# Mutating a minibinder against a sentrin-specific protease

The binder covered a largely hydrophobic stretch of helix and strand, edged with polar and charged side chains, on the sentrin-specific protease 1-like protein of Venturia canescens. Every structure and outcome here reflects a prediction model's reading of the interface, not an experiment.

Target sequence: MGQEKYPKTHAMNSFFFTRVHLNGHDTVKRWTKKIDIFLFDLILVPVHLGNHWCLIVIRMNEKEIHYYDSLKGDRTRYLDSMLKYLVAEAKEKKRKEIIPQEWKLTIKKEIPVQENNYDCGVFVCTYAEHITADRIMKFSQKEMANLRIKIKGELKEGKLREAGETMG

Starting binder: MEEISAEELLRRLAKVLKRFVYYDEFFELIVRRGSRGRVKPPFPPSEEERILRYLSGLDKEDLLEAVRQAIAMAKEEEEEEQ

Computed backbone of the complex, before any changes:
Amino acid sequence: MGQEKYPKTHAMNSFFFTRVHLNGHDTVKRWTKKIDIFLFDLILVPVHLGNHWCLIVIRMNEKEIHYYDSLKGDRTRYLDSMLKYLVAEAKEKKRKEIIPQEWKLTIKKEIPVQENNYDCGVFVCTYAEHITADRIMKFSQKEMANLRIKIKGELKEGKLREAGETMG
Amino acid sequence: MEEISAEELLRRLAKVLKRFVYYDEFFELIVRRGSRGRVKPPFPPSEEERILRYLSGLDKEDLLEAVRQAIAMAKEEEEEEQ
């Protein structure tokens, strides 16, 4: 795989984090039965709690977990839940013990923020697209209406369009 | 206790499921970009078909969680769509 082009990435579904945070590892252990998440460079974890969408990104090689919130929320407990999940999943897969003190948990603050109460989903999608492409986030609230249209078109086409061409 | 008609609950649930399908599908496009070099078949043509296939793949616990979110999210989503 060409890691230098795009990191090897896995994405959890929209229900994953809520189950982990509220009910623990046991409620999701079957979801990763056929996949070893520790073989990936990035794990994308969409978060939907409190009627707000956020993004957690696990950077496996760096031993870092990052939280992205377009409303500038500070959800340290979400990061703690994800680290606790990784410890339990490592045991389930019979891998080397994860030592929590080696992991850095970060609330990302220098990111584009939303200026309304309804675009968090578009922000989450756009964060994930930029992070996995290792691109500087130069978008803002101004672009969200056009990005929503772009994403809808990409879903219809079944592929991502080239970055920058539809945004300008 | 507030009584919610079956039609109203189904309408709310459809909105919740559409959002989950939207995000899961977009994240799949991100995962596919540049990975392995193989392209999976495109998504089904209609939005309704994509939602129905997503729903048929849910287990009981996921479906119950989607219903709980439909009950909890309806008022806030309606305000966002003004």

The binder's first helix lay across the target's Trp53, Cys125 and Leu155, while its third passed Phe15 and His48. Each round mutated the running best, initially the starting binder, and was compared with it.

## Round 1: R19I and R33Q

Binder Arg19 lay against target Trp53. Binder Arg33 touched the target's Tyr6 and Leu160, hydrogen-bonded to Thr132 and the Glu129 backbone, and formed a salt bridge with Glu129. Computed binding held level, and the pair was dropped. Ile19 still met Trp53, and Gln33 lost Glu129 but kept the other partners, suggesting that neither charge was essential.

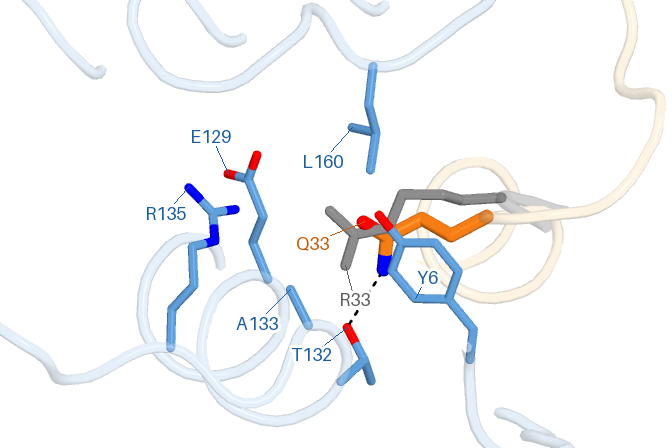
R33Q near target Tyr6, Glu129 and Thr132, with the old side chain gray, the new one orange and target residues blue. Throughout, dashed lines are the polar contacts of just the one model drawn; the text follows the consensus of the predictions, so the two can differ.

## Round 2: F26Y

In the first helix, Phe26 nestled among target Cys125, Ile151, Leu155 and Leu160. Tyrosine made no appreciable difference in silico and was not kept. It preserved that packing and hydrogen-bonded to target Glu154, a gain perhaps offset by the cost of removing water from its hydroxyl.

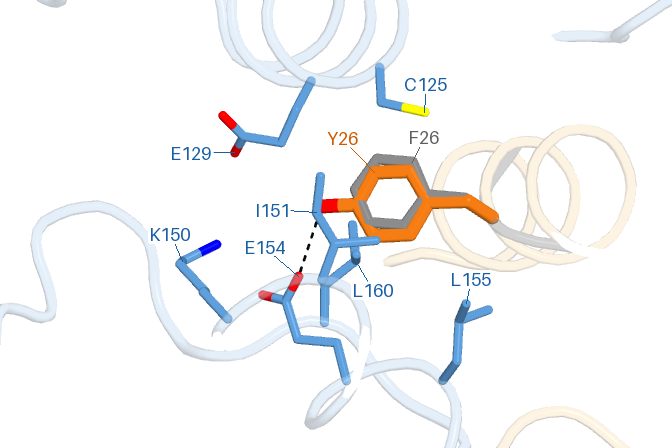
F26Y among target Cys125, Ile151, Glu154 and Leu155.

## Round 3: A72L

Ala72, in the third helix, only grazed target Asn51. Predicted binding stayed much the same, so alanine remained. Leucine got no better purchase, probably having little surface within reach.

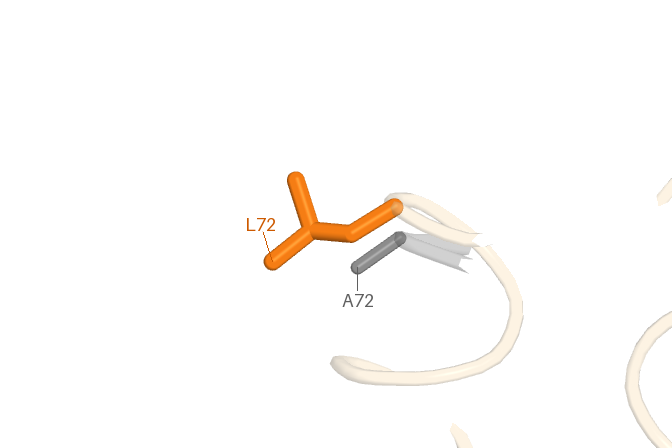
A72L, with no target residue close enough to draw.

## Round 4: V31A and L58K

First-helix Val31 touched target Thr9 and His10, and loop residue Leu58 rested on target Phe15. The pair neither raised nor lowered computed binding and was set aside. Ala31 kept only Thr9, while Lys58 still met Phe15, plausibly because lysine's hydrocarbon stem can stand in for leucine.

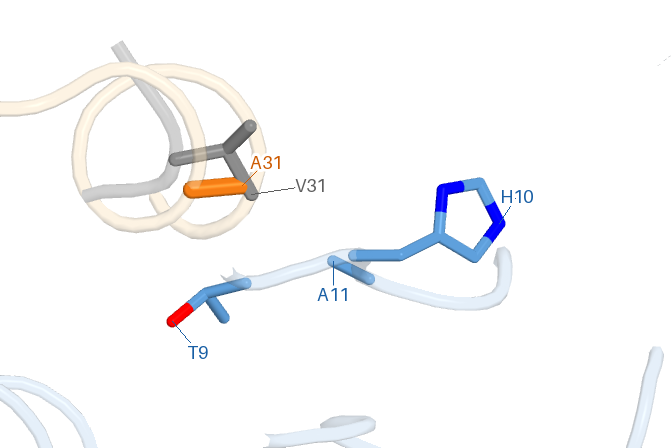
V31A beside target Thr9, His10 and Ala11.

## Round 5: L29F

Leu29, in the first helix, covered the target's Glu154, Leu155 and the loop from Gly158 to Leu160. Phenylalanine performed comparably in silico and was not adopted. It retained all but Glu154, so this site seemed to accept a ring without rewarding it.

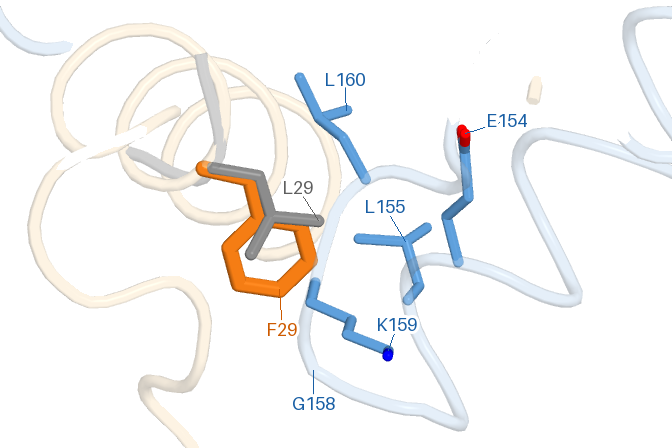
L29F against target Leu155, Gly158 and Leu160.

## Round 6: F27W and D59G

Binder Phe27 filled a pocket lined by target Ala11, Leu44, Pro46, Leu55, Val124, Cys125 and Ala128. Loop residue Asp59 formed a salt bridge with target Arg19. Together the mutations were predicted to diminish binding severely and were rejected. The model could not place the binder reliably, leaving no contacts to interpret. Tryptophan may have overfilled the pocket, though glycine also removed a charge and could have loosened the loop.

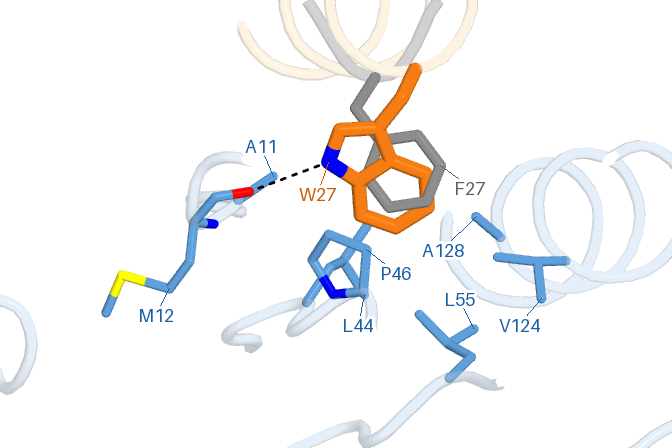
F27W with target Ala11, Leu44, Pro46, Leu55 and Val124.

## Round 7: A66L

From the third helix, Ala66 touched target Phe15. Leucine was predicted to strengthen binding, and this design became the running best. Its partner was still Phe15, but the larger side chain presumably buried more of the ring. The gain came even as binder Arg33 lost its salt bridge to target Glu129.

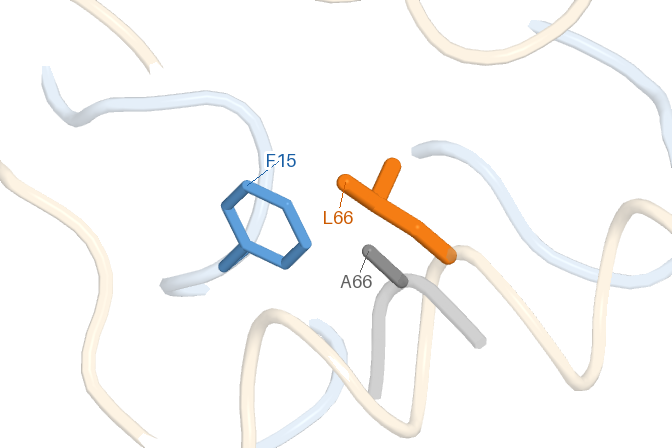
A66L next to target Phe15.

## Round 8: R33G

Binder Arg33 still touched the target's Tyr6 and Leu160 and hydrogen-bonded to Thr132 and the Glu129 backbone, close to positively charged Arg135. Removing the side chain left computed binding about where it was, and arginine stayed. Gly33 merely brushed Tyr6 and Leu160. Relief from charge repulsion, or a new salt bridge between binder Glu61 and target Arg19, may have compensated.

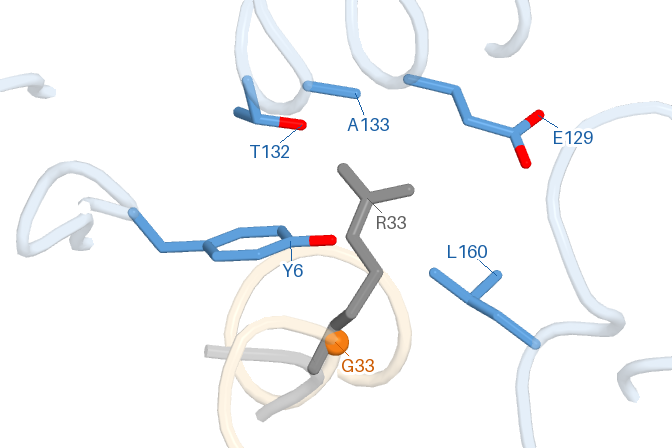
R33G near target Tyr6, Glu129, Thr132 and Leu160.

## Round 9: R33I

The same arginine, with its hydrogen bonds to target Glu129 and Thr132, was changed to isoleucine. Computed binding went down sharply, and the mutation was discarded. Ile33 touched target Lys159 and Leu160 instead. Lost hydrogen bonds cannot be the whole explanation, since glycine lacked them too. Branching near the backbone, absent from arginine, glutamine and glycine, may have fitted poorly here.

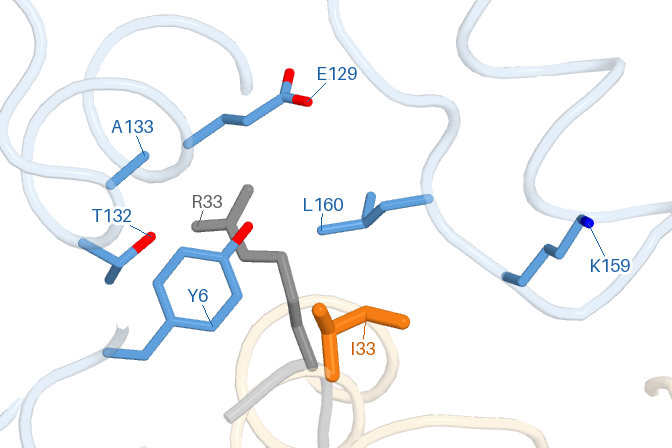
R33I near target Thr132, Lys159 and Leu160.

## Round 10: L29V and L58A

Binder Leu29 spanned the target's Glu154, Leu155 and adjoining loop, while binder Leu58 leaned on target Phe15. The double mutant underperformed in silico and was not retained. Val29 reached only the loop, and Ala58 lost steady contact with the target. Since phenylalanine and lysine had been tolerated at these respective positions, shorter reach was a likely cause, at either site or both.

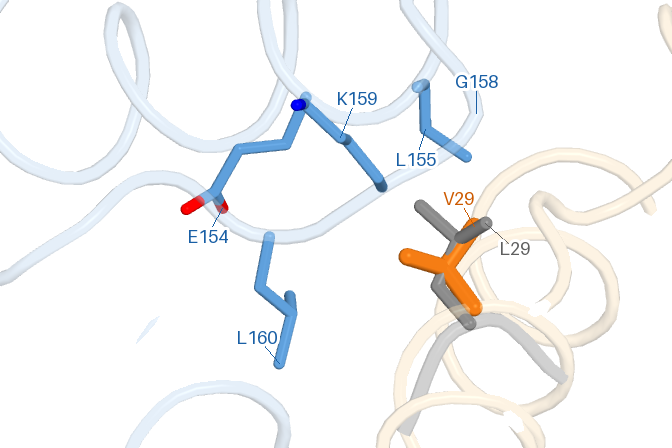
L29V beside target Glu154, Leu155 and Leu160.

## Round 11: F27Y and D62A

Binder Phe27 occupied the pocket around target Leu44 and Leu55. Third-helix Asp62 touched target Phe15 and paired with target Arg19. The variant was predicted to bind more weakly, so the running best stood. Tyr27 lost target Ala11, Leu44 and Leu55, as might happen if a hydroxyl kept the ring from settling into a nonpolar pocket. Ala62 touched only target Trp31, and both binder Asp59 and position 62 lost their salt bridges, so the blame could not be apportioned.

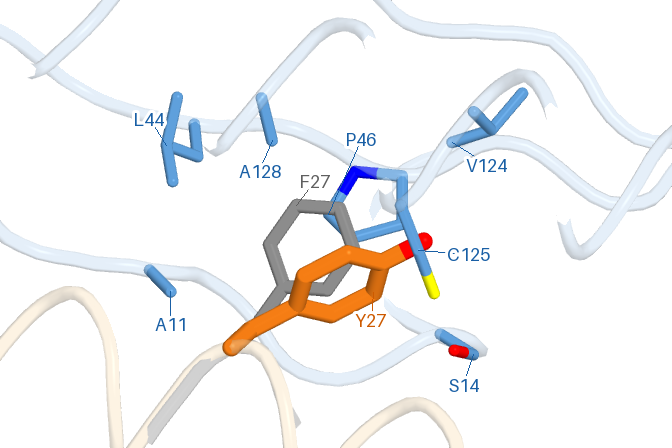
F27Y among target Ala11, Leu44, Pro46 and Val124.

## Round 12: E76A

Glu76, in the fourth helix, had no lasting target contact in the running best. Alanine left predicted binding essentially unchanged and was passed over. It made no steady contact either. Binder Asp24 lost its hydrogen bonds to target Ser14, a distant shift with no evident explanation.

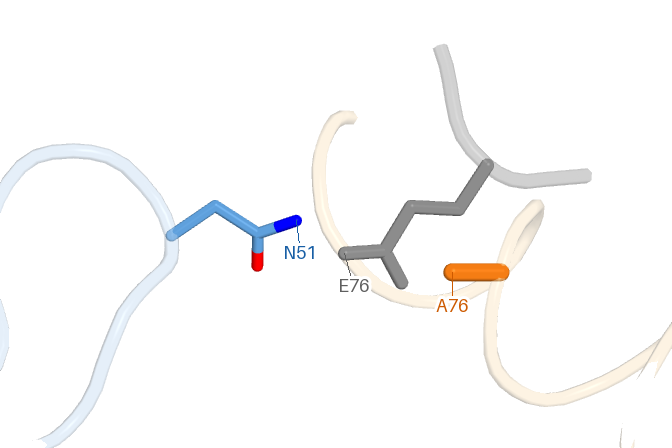
E76A near target Asn51.

## Round 13: D24E and D62M

First-helix Asp24 touched target Asn13 and hydrogen-bonded to the side chain and backbone of Ser14. Binder Asp62 met target Phe15 and Arg19. This pair was predicted to boost binding, and both mutations were carried forward. Glu24 kept the hydrogen bonds and added packing against Ser14. Met62 gave up the salt bridge but contacted both Phe15 and Trp31 of the target, where a flexible, nonpolar chain plausibly suited the aromatic rings. Binder Arg33 also regained its salt bridge. Neither mutation was tested alone, so neither could be credited separately.

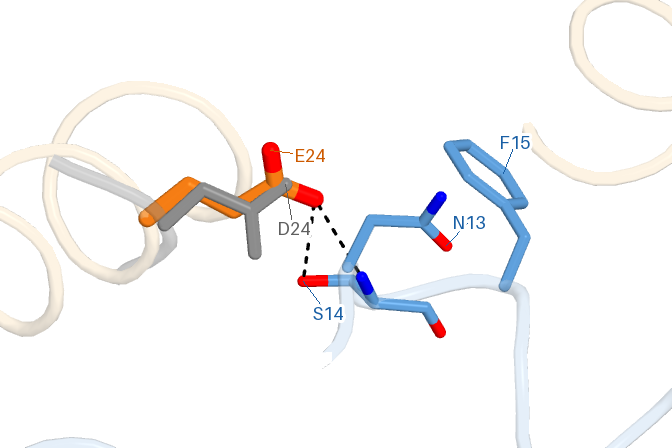
D24E beside target Asn13, Ser14 and Phe15.

## Round 14: F20R

Phe20, in the first helix, lay against target Ser14, Phe15, His48 and Trp53. Arginine outperformed it in silico and joined the running best. Arg20 kept the packing on Phe15 and Trp53 while hydrogen-bonding to His48 and to the side chain and backbone of Ser14. A long stem with a polar tip apparently matched this mixed surface better than a plain ring.

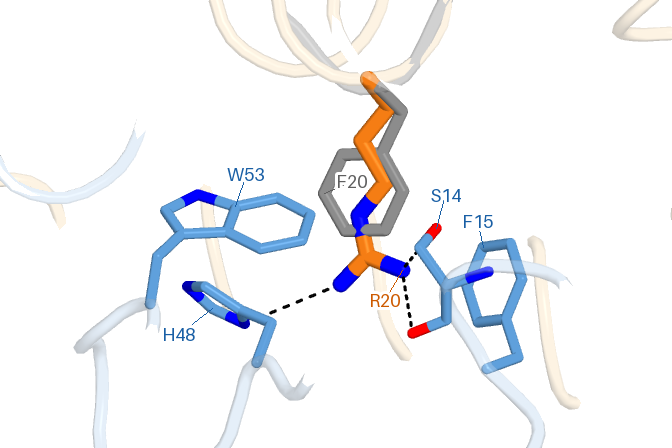
F20R among target Ser14, Phe15, His48 and Trp53.

## Round 15: S5T

Ser5 sat in a loop near the binder's N-terminus, without steady target contact. Computed binding was about equal with threonine, and serine was retained. Thr5 also stayed clear of the target, which probably explained the indifference.

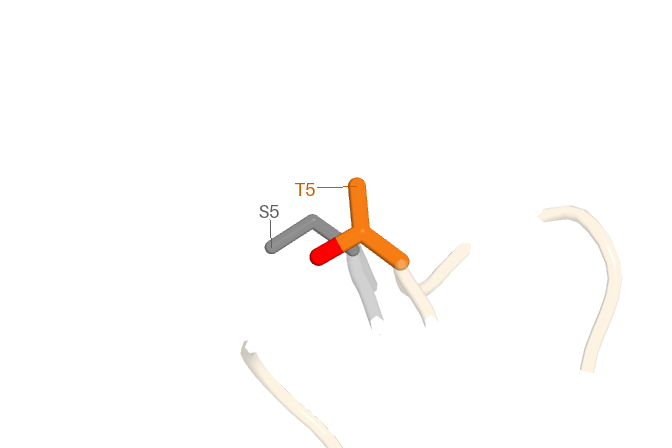
S5T, with no target residue near enough to show.

## What this target wants from a binder

The best design came from round 14 and carried F20R, D24E, D62M and A66L. Its modelled interface was confident, and it was predicted to bind far more tightly than the starting binder.

Final binder: MEEISAEELLRRLAKVLKRRVYYEEFFELIVRRGSRGRVKPPFPPSEEERILRYLSGLDKEMLLELVRQAIAMAKEEEEEEQ

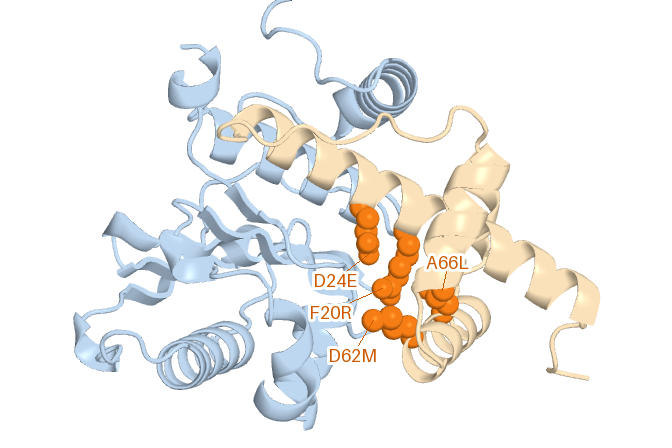
The final complex, with the target pale blue, the binder pale orange and the mutated side chains as orange spheres.

The predictions favored a hydrophobic face on the binder's first helix, built from Tyr23, Phe26, Phe27, Leu29 and Ile30. Phenylalanine looked safest at position 27, although both alternatives were tried alongside other mutations. Position 26 also accepted tyrosine, and 29 accepted phenylalanine.

Around target Phe15, the models preferred substantial nonpolar side chains: binder Leu66, supported by Leu58 and probably Met62. Beside target Ser14, they favored long hydrogen-bonding residues, namely binder Arg20 and possibly Glu24. Individual salt bridges appeared expendable.

The changes to avoid, by these predictions, were isoleucine at binder position 33, shortening 29 and 58 together, and the pairs that put tryptophan or tyrosine at 27. Mutations at positions 5, 72 and 76, which had little or no target contact, brought no computed benefit.